The target is an acyl carrier protein from Rhodospirillales.

Target sequence: MLPLQDIRTGVVTALARTTDAPETGVNLSGTLDQLGVDSLAFLRLKLILEKTFGVGLPDDFGDRLATGNDVVACVADALKSPVL

Starting antibody Fv, numbered sequentially along each chain: VH: EVQLQESGPSLVKPSQTLSLTCSVTGDSVTSDIWSWIRKFPGNKLEYMGYITDVGITVYHPSLKSRISITRDTSKNQYYLQLNSVTTEDTATYYCASGPTLVWGAGTTVTVSS VL: DIVLTQSPATLSVTPGDSVSLSCRASQSVESRLHWYQQKSHESPRLLIKYASTLESGIPSRFSGSGSGTDFTLSINSVETEDFGMYFCQQSYYASRTFGGGTKLEIK

Nothing here has been tested at the bench: the structures and all effects on binding are a model's predictions.

The first variant is heavy T52->L. This CDR-H2 threonine hydrogen-bonds to the backbone of the target's own T52 and rests against target T52 and F53. The mutation is predicted to be strongly damaging, and the complex can no longer be modelled with confidence. Leucine has no hydroxyl and is larger, so it probably gives up the hydrogen bond and crowds the site. The starting design remains the template, the best design so far, on which each variant is built.

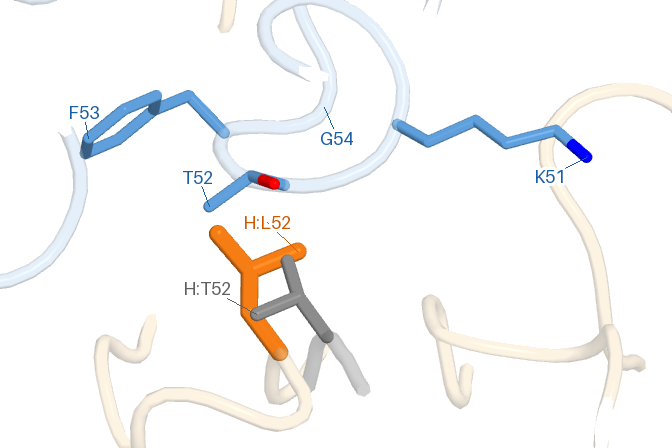
Heavy T52->L, with the old side chain in gray, the new one in orange and target K51, T52, F53 and G54 in blue. Here and below, any dashes link polar atoms that lie close in one sampled model; the text counts only contacts that most of the models share.

Heavy I56->T / light S95->A pairs a CDR-H2 position that lies against target L2 and F53 with a CDR-L3 position that has no steady contact. Together they are predicted to be severely damaging, leaving no reliable placement of the antibody. A smaller, polar threonine would cover that hydrophobic patch poorly, though the light mutation may share the blame.

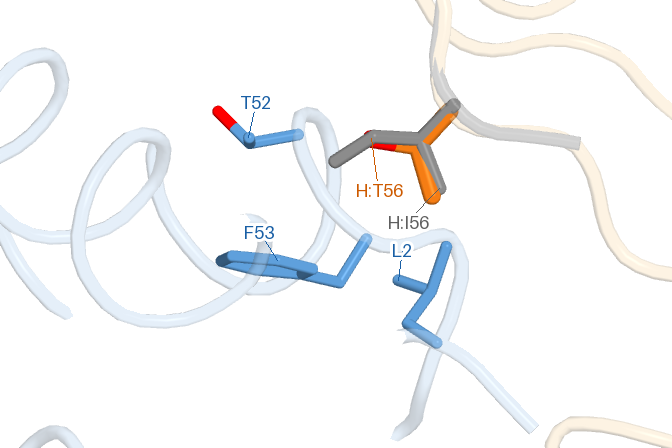
Heavy I56->T beside target L2, T52 and F53.

Next comes heavy Y50->R / light E30->P. Heavy Y50, in CDR-H2, packs against target F53 and G54 and hydrogen-bonds to their backbone. Light E30, in CDR-L1, touches target P58 and D59 and bonds to the D59 backbone, despite sharing that residue's charge. The prediction is again one of heavy damage, with no trustworthy binding geometry. Losing the aromatic ring or constraining CDR-L1 with proline could each be responsible.

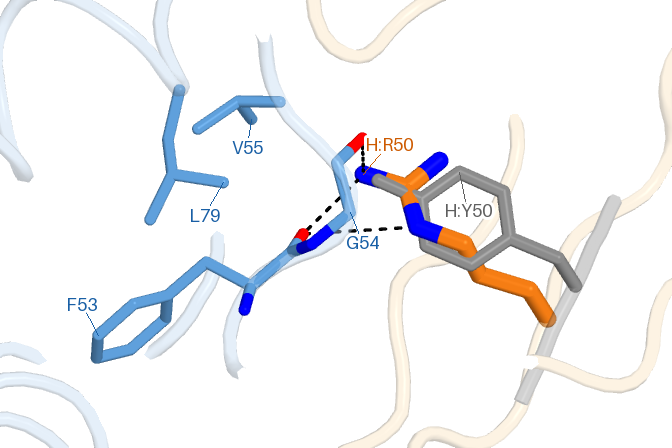
Heavy Y50->R near target F53, G54, V55 and L79.

Light Y92->R alters a CDR-L3 residue that covers target G56 and P58 and makes a main-chain hydrogen bond with G56. It is predicted to be advantageous and becomes the template. The arginine still bonds to the G56 backbone and touches P58. Light Y93 now leans on target A78, and light A94 forms a main-chain bond with it, while heavy D53 loses its salt bridge to target R17. The gain may come from this closer seating of CDR-L3 and from a positive charge near target acids such as D77.

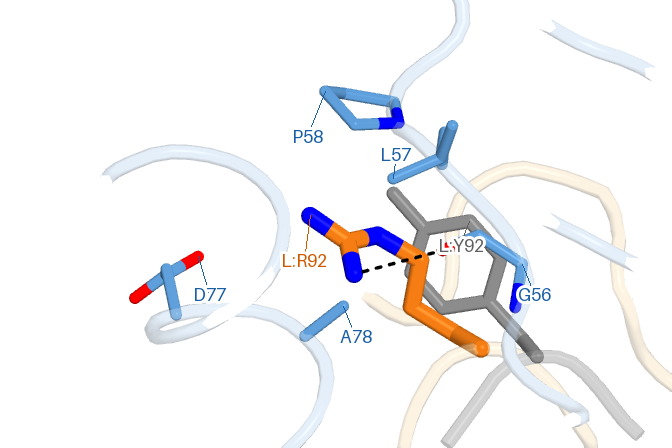
Light Y92->R with target G56, L57, P58, D77 and A78.

The neighboring mutation, light Y93->T, replaces the ring lying on target A78. This is predicted to be damaging and is not kept. Threonine makes no lasting contact, and the bond between light A94 and target A78 disappears too, suggesting that the larger side chain holds the loop against this helix.

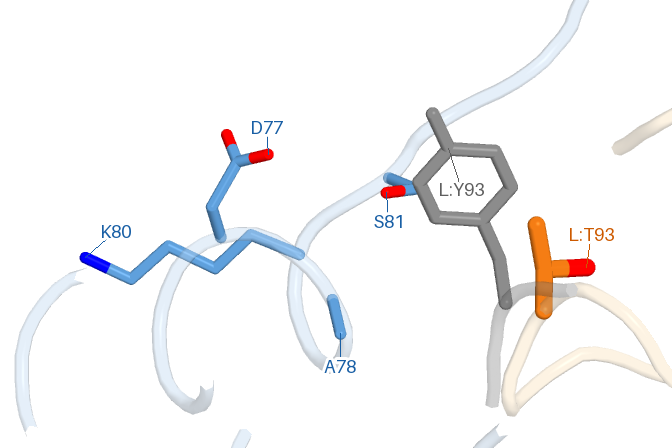
Light Y93->T near target D77, A78, K80 and S81.

Light S91->D changes a CDR-L3 residue whose contact is a main-chain hydrogen bond to target G56. The model predicts it to be advantageous, so it joins the template. That bond persists, and the salt bridge from heavy D53 to target R17 returns. The aspartate adds no target contact of its own, so any benefit is probably indirect, perhaps through the shape of the loop.

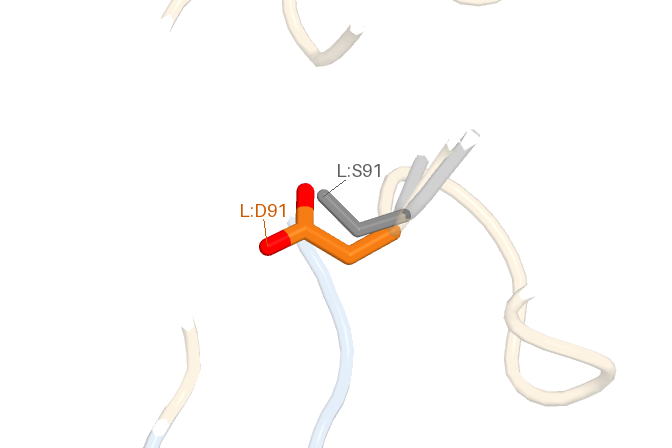
Light S91->D, with no target residue close enough to be drawn.

In heavy V54->T / light D91->S, a CDR-H2 valine packed against target T52 becomes polar, and light 91, bonded to target G56, reverts to serine. The pair is predicted to be highly damaging. The G56 bond survives and heavy I56 picks up target T52, but the new threonine only grazes that residue and the bridge to target R17 breaks. The reversion presumably undoes the previous gain, and looser packing at heavy 54 may add to the cost.

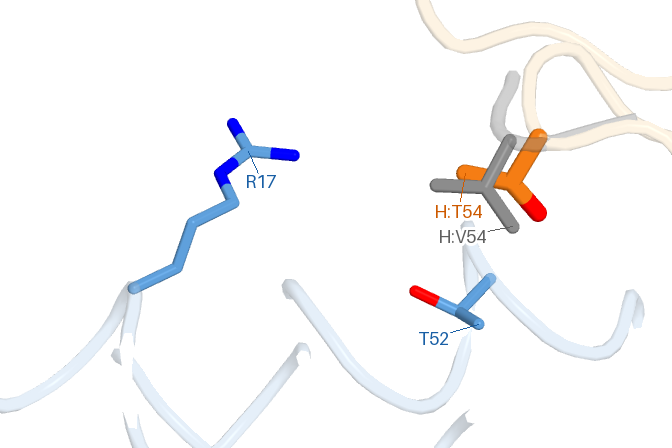
Heavy V54->T beside target R17 and T52.

Light R32->Y swaps a CDR-L1 arginine that forms a salt bridge with target E50 and touches G56, but also sits near the like charge of target K46. It is predicted to be tolerated, with no clear change, and the template keeps arginine. Tyrosine hydrogen-bonds to target E50 and the L57 backbone and packs against E50, G56 and L57, while heavy I33 loses touch with target G54. Better packing and relief from repulsion seem to roughly offset the lost salt bridge.

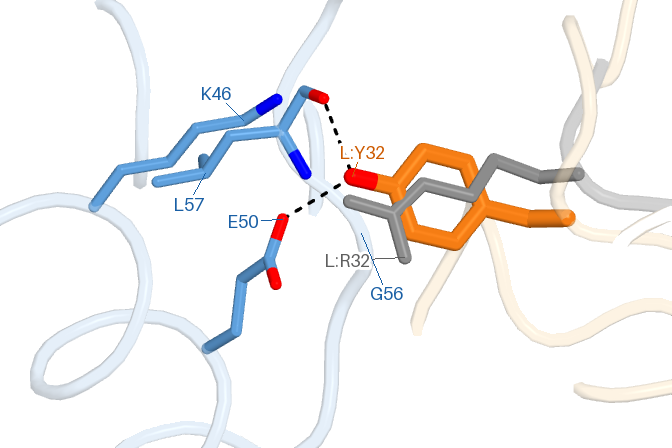
Light R32->Y among target K46, E50, G56 and L57.

Heavy S31->V / light A94->F enlarges two small residues. Heavy S31, in CDR-H1, has a backbone hydrogen bond with target K51; light A94 bonds to the target A78 main chain and touches L79. This variant is predicted to be very damaging. Valine packs against target K51 and phenylalanine reaches target G54, L79 and V83, but the antibody shifts. Both hydrogen bonds go, as do the contact of heavy Y50 with target F53 and the salt bridges from heavy D53 to target R17 and light R92 to target D77. The added bulk, at either site or both, probably displaces the binder.

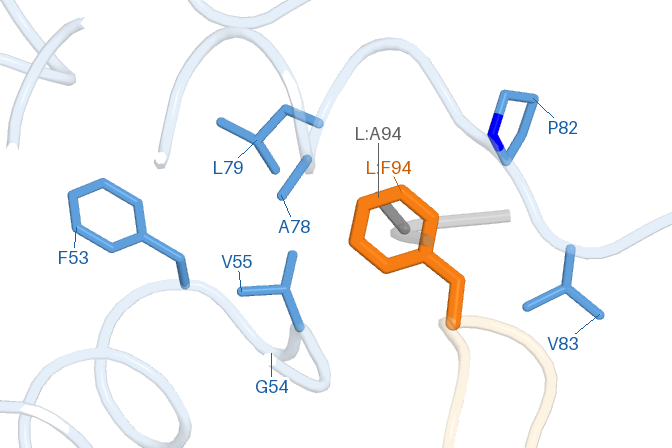
Light A94->F with target F53, G54, A78, L79 and V83.

Heavy V58->I lengthens a CDR-H2 side chain that only brushes target F53 and L79. Predicted to be tolerated, it makes no real difference and is not carried forward. Light R92 gains contact with target G56, but isoleucine stays just as peripheral as valine, which likely explains the indifference.

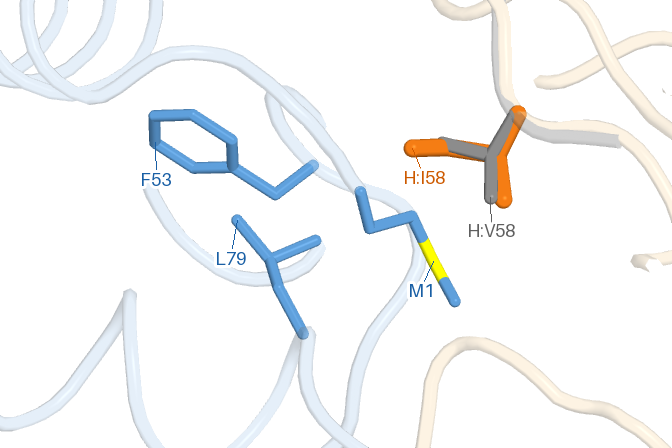
Heavy V58->I near target M1, F53 and L79.

Light R32->Y / light S95->P combines replacement of the arginine by target E50, K46 and G56 with a mutation at a CDR-L3 serine that has no stable contact. The combination is predicted to be advantageous, and both mutations enter the template. Tyrosine makes the same contacts as before, and proline makes no steady ones. Light R92 settles onto target G56 and L57 but gives up its bridge to D77; heavy I33 and V54 loosen from target G54 and T52, respectively. Since the tyrosine alone is neutral, proline probably supplies the difference, perhaps by stiffening CDR-L3, though it may need the tyrosine to do so.

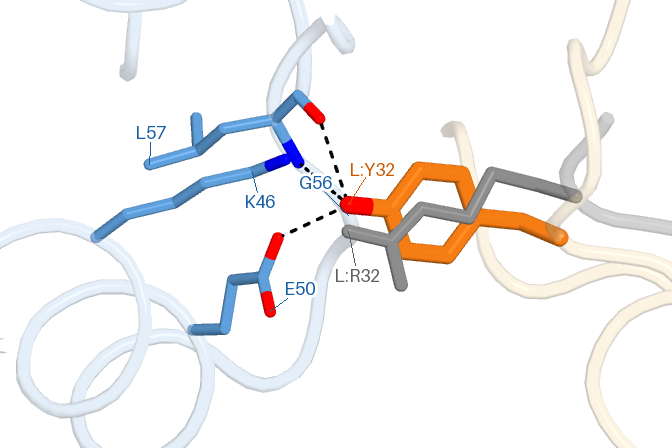
Light R32->Y with target K46, E50, G56 and L57.

Light R96->G removes a CDR-L3 side chain that hydrogen-bonds to the backbone of target G54. The predicted effect is damaging. Glycine makes no persistent contact, so the likely cost is that bond, plus a more flexible loop.

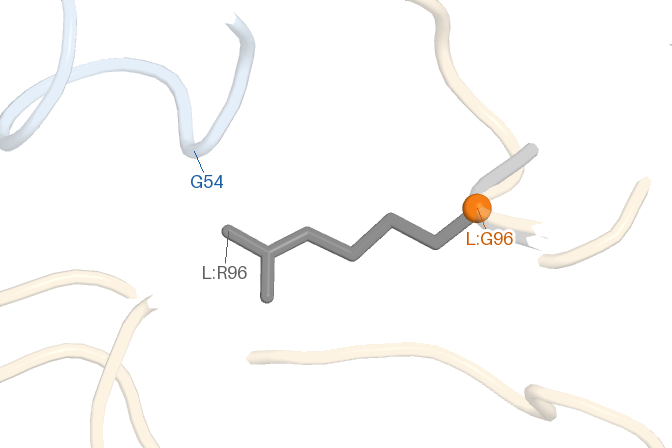
Light R96->G beside target G54.

Heavy I33->V / heavy D53->K changes two residues that lie against target K51, the aspartate also pairing with target R17. These mutations are predicted to be markedly damaging. Valine makes only glancing contacts, and lysine, although it packs against target K51 and T52, brings a positive charge next to R17. Heavy P99 gains contact with target K51, but heavy S31 loses its bond there. Charge repulsion is the likeliest cause, although the two mutations are not tested separately.

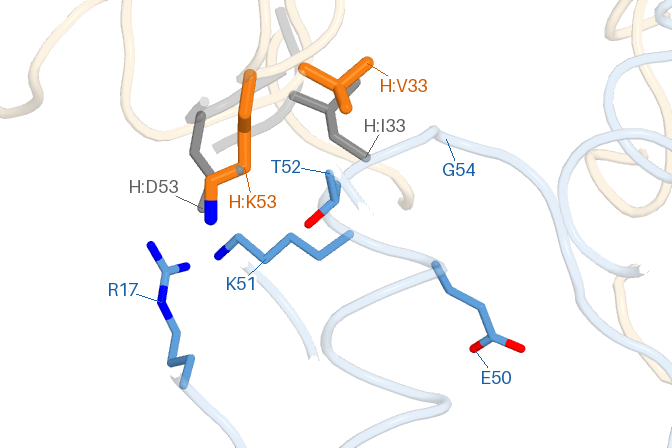
Heavy I33->V / heavy D53->K with target R17, E50, K51, T52 and G54.

Heavy V54->S shrinks a residue that now lightly touches target T13, R17 and T52. It is predicted to be damaging. Serine keeps only a faint contact with target T52. Heavy D32 and I33 gain packing, but heavy S31 loses its bond to target K51, heavy T52 leaves target F53, and the bridge to target R17 breaks. The valine may therefore help position its neighbors.

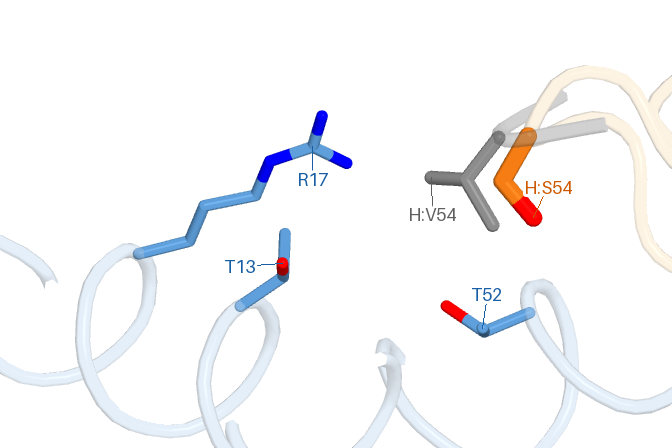
Heavy V54->S near target T13, R17 and T52.

Heavy Y50->R, on its own, replaces the tyrosine that packs against and hydrogen-bonds to target F53 and G54. The mutation is predicted to be severely damaging, and no dependable complex emerges. A flexible, charged side chain apparently cannot stand in for the ring, which could also account for the earlier result with light E30->P.

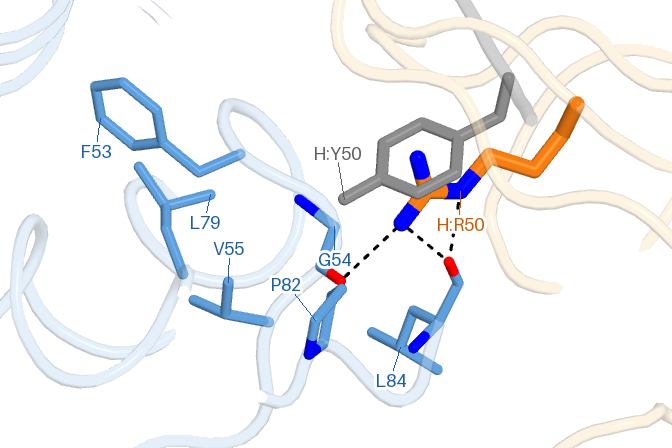
Heavy Y50->R near target F53, G54, V55 and L79.

The best design overall carries light R32->Y / S91->D / Y92->R / S95->P and the original heavy chain. It is predicted to be far better than the start, with a confidently modelled interface.

Final sequence: VH: EVQLQESGPSLVKPSQTLSLTCSVTGDSVTSDIWSWIRKFPGNKLEYMGYITDVGITVYHPSLKSRISITRDTSKNQYYLQLNSVTTEDTATYYCASGPTLVWGAGTTVTVSS VL: DIVLTQSPATLSVTPGDSVSLSCRASQSVESYLHWYQQKSHESPRLLIKYASTLESGIPSRFSGSGSGTDFTLSINSVETEDFGMYFCQQDRYAPRTFGGGTKLEIK

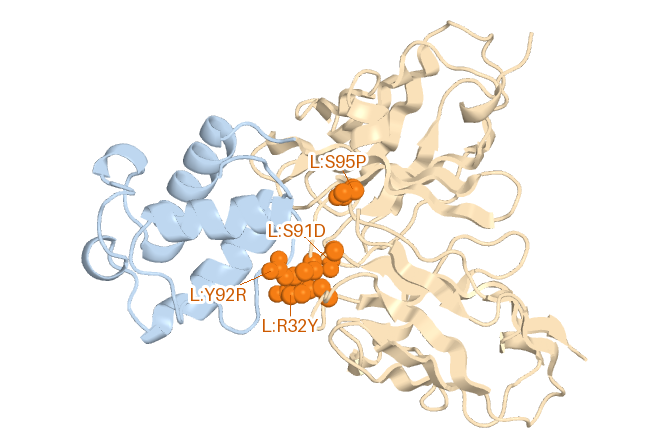
The final complex, with the target in pale blue, the binder in pale orange and the side chains that differ from the start as orange spheres.

The predictions favor a binder that hydrogen-bonds to the exposed backbone from target T52 through L57 and packs closely around it. On the heavy chain, that means an aromatic hydroxyl at 50, a small hydroxyl-bearing residue at 52 and valine at 54, and probably a hydrophobic residue at 56 over target L2 and F53 and an acid at 53 facing target R17. On the light chain, they favor arginine at 92 by target G56 and P58, tyrosine at 93 against target A78, and arginine at 96 reaching target G54. Aspartate at light 91 and proline at light 95 appear to help indirectly, while light 32 accepts arginine or tyrosine opposite target E50. They disfavor arginine at heavy 50, leucine at heavy 52 and trimming heavy 54, light 93 or light 96. On the evidence of paired mutations only, they also argue against a positive charge facing target R17 and added bulk at heavy 31 or light 94.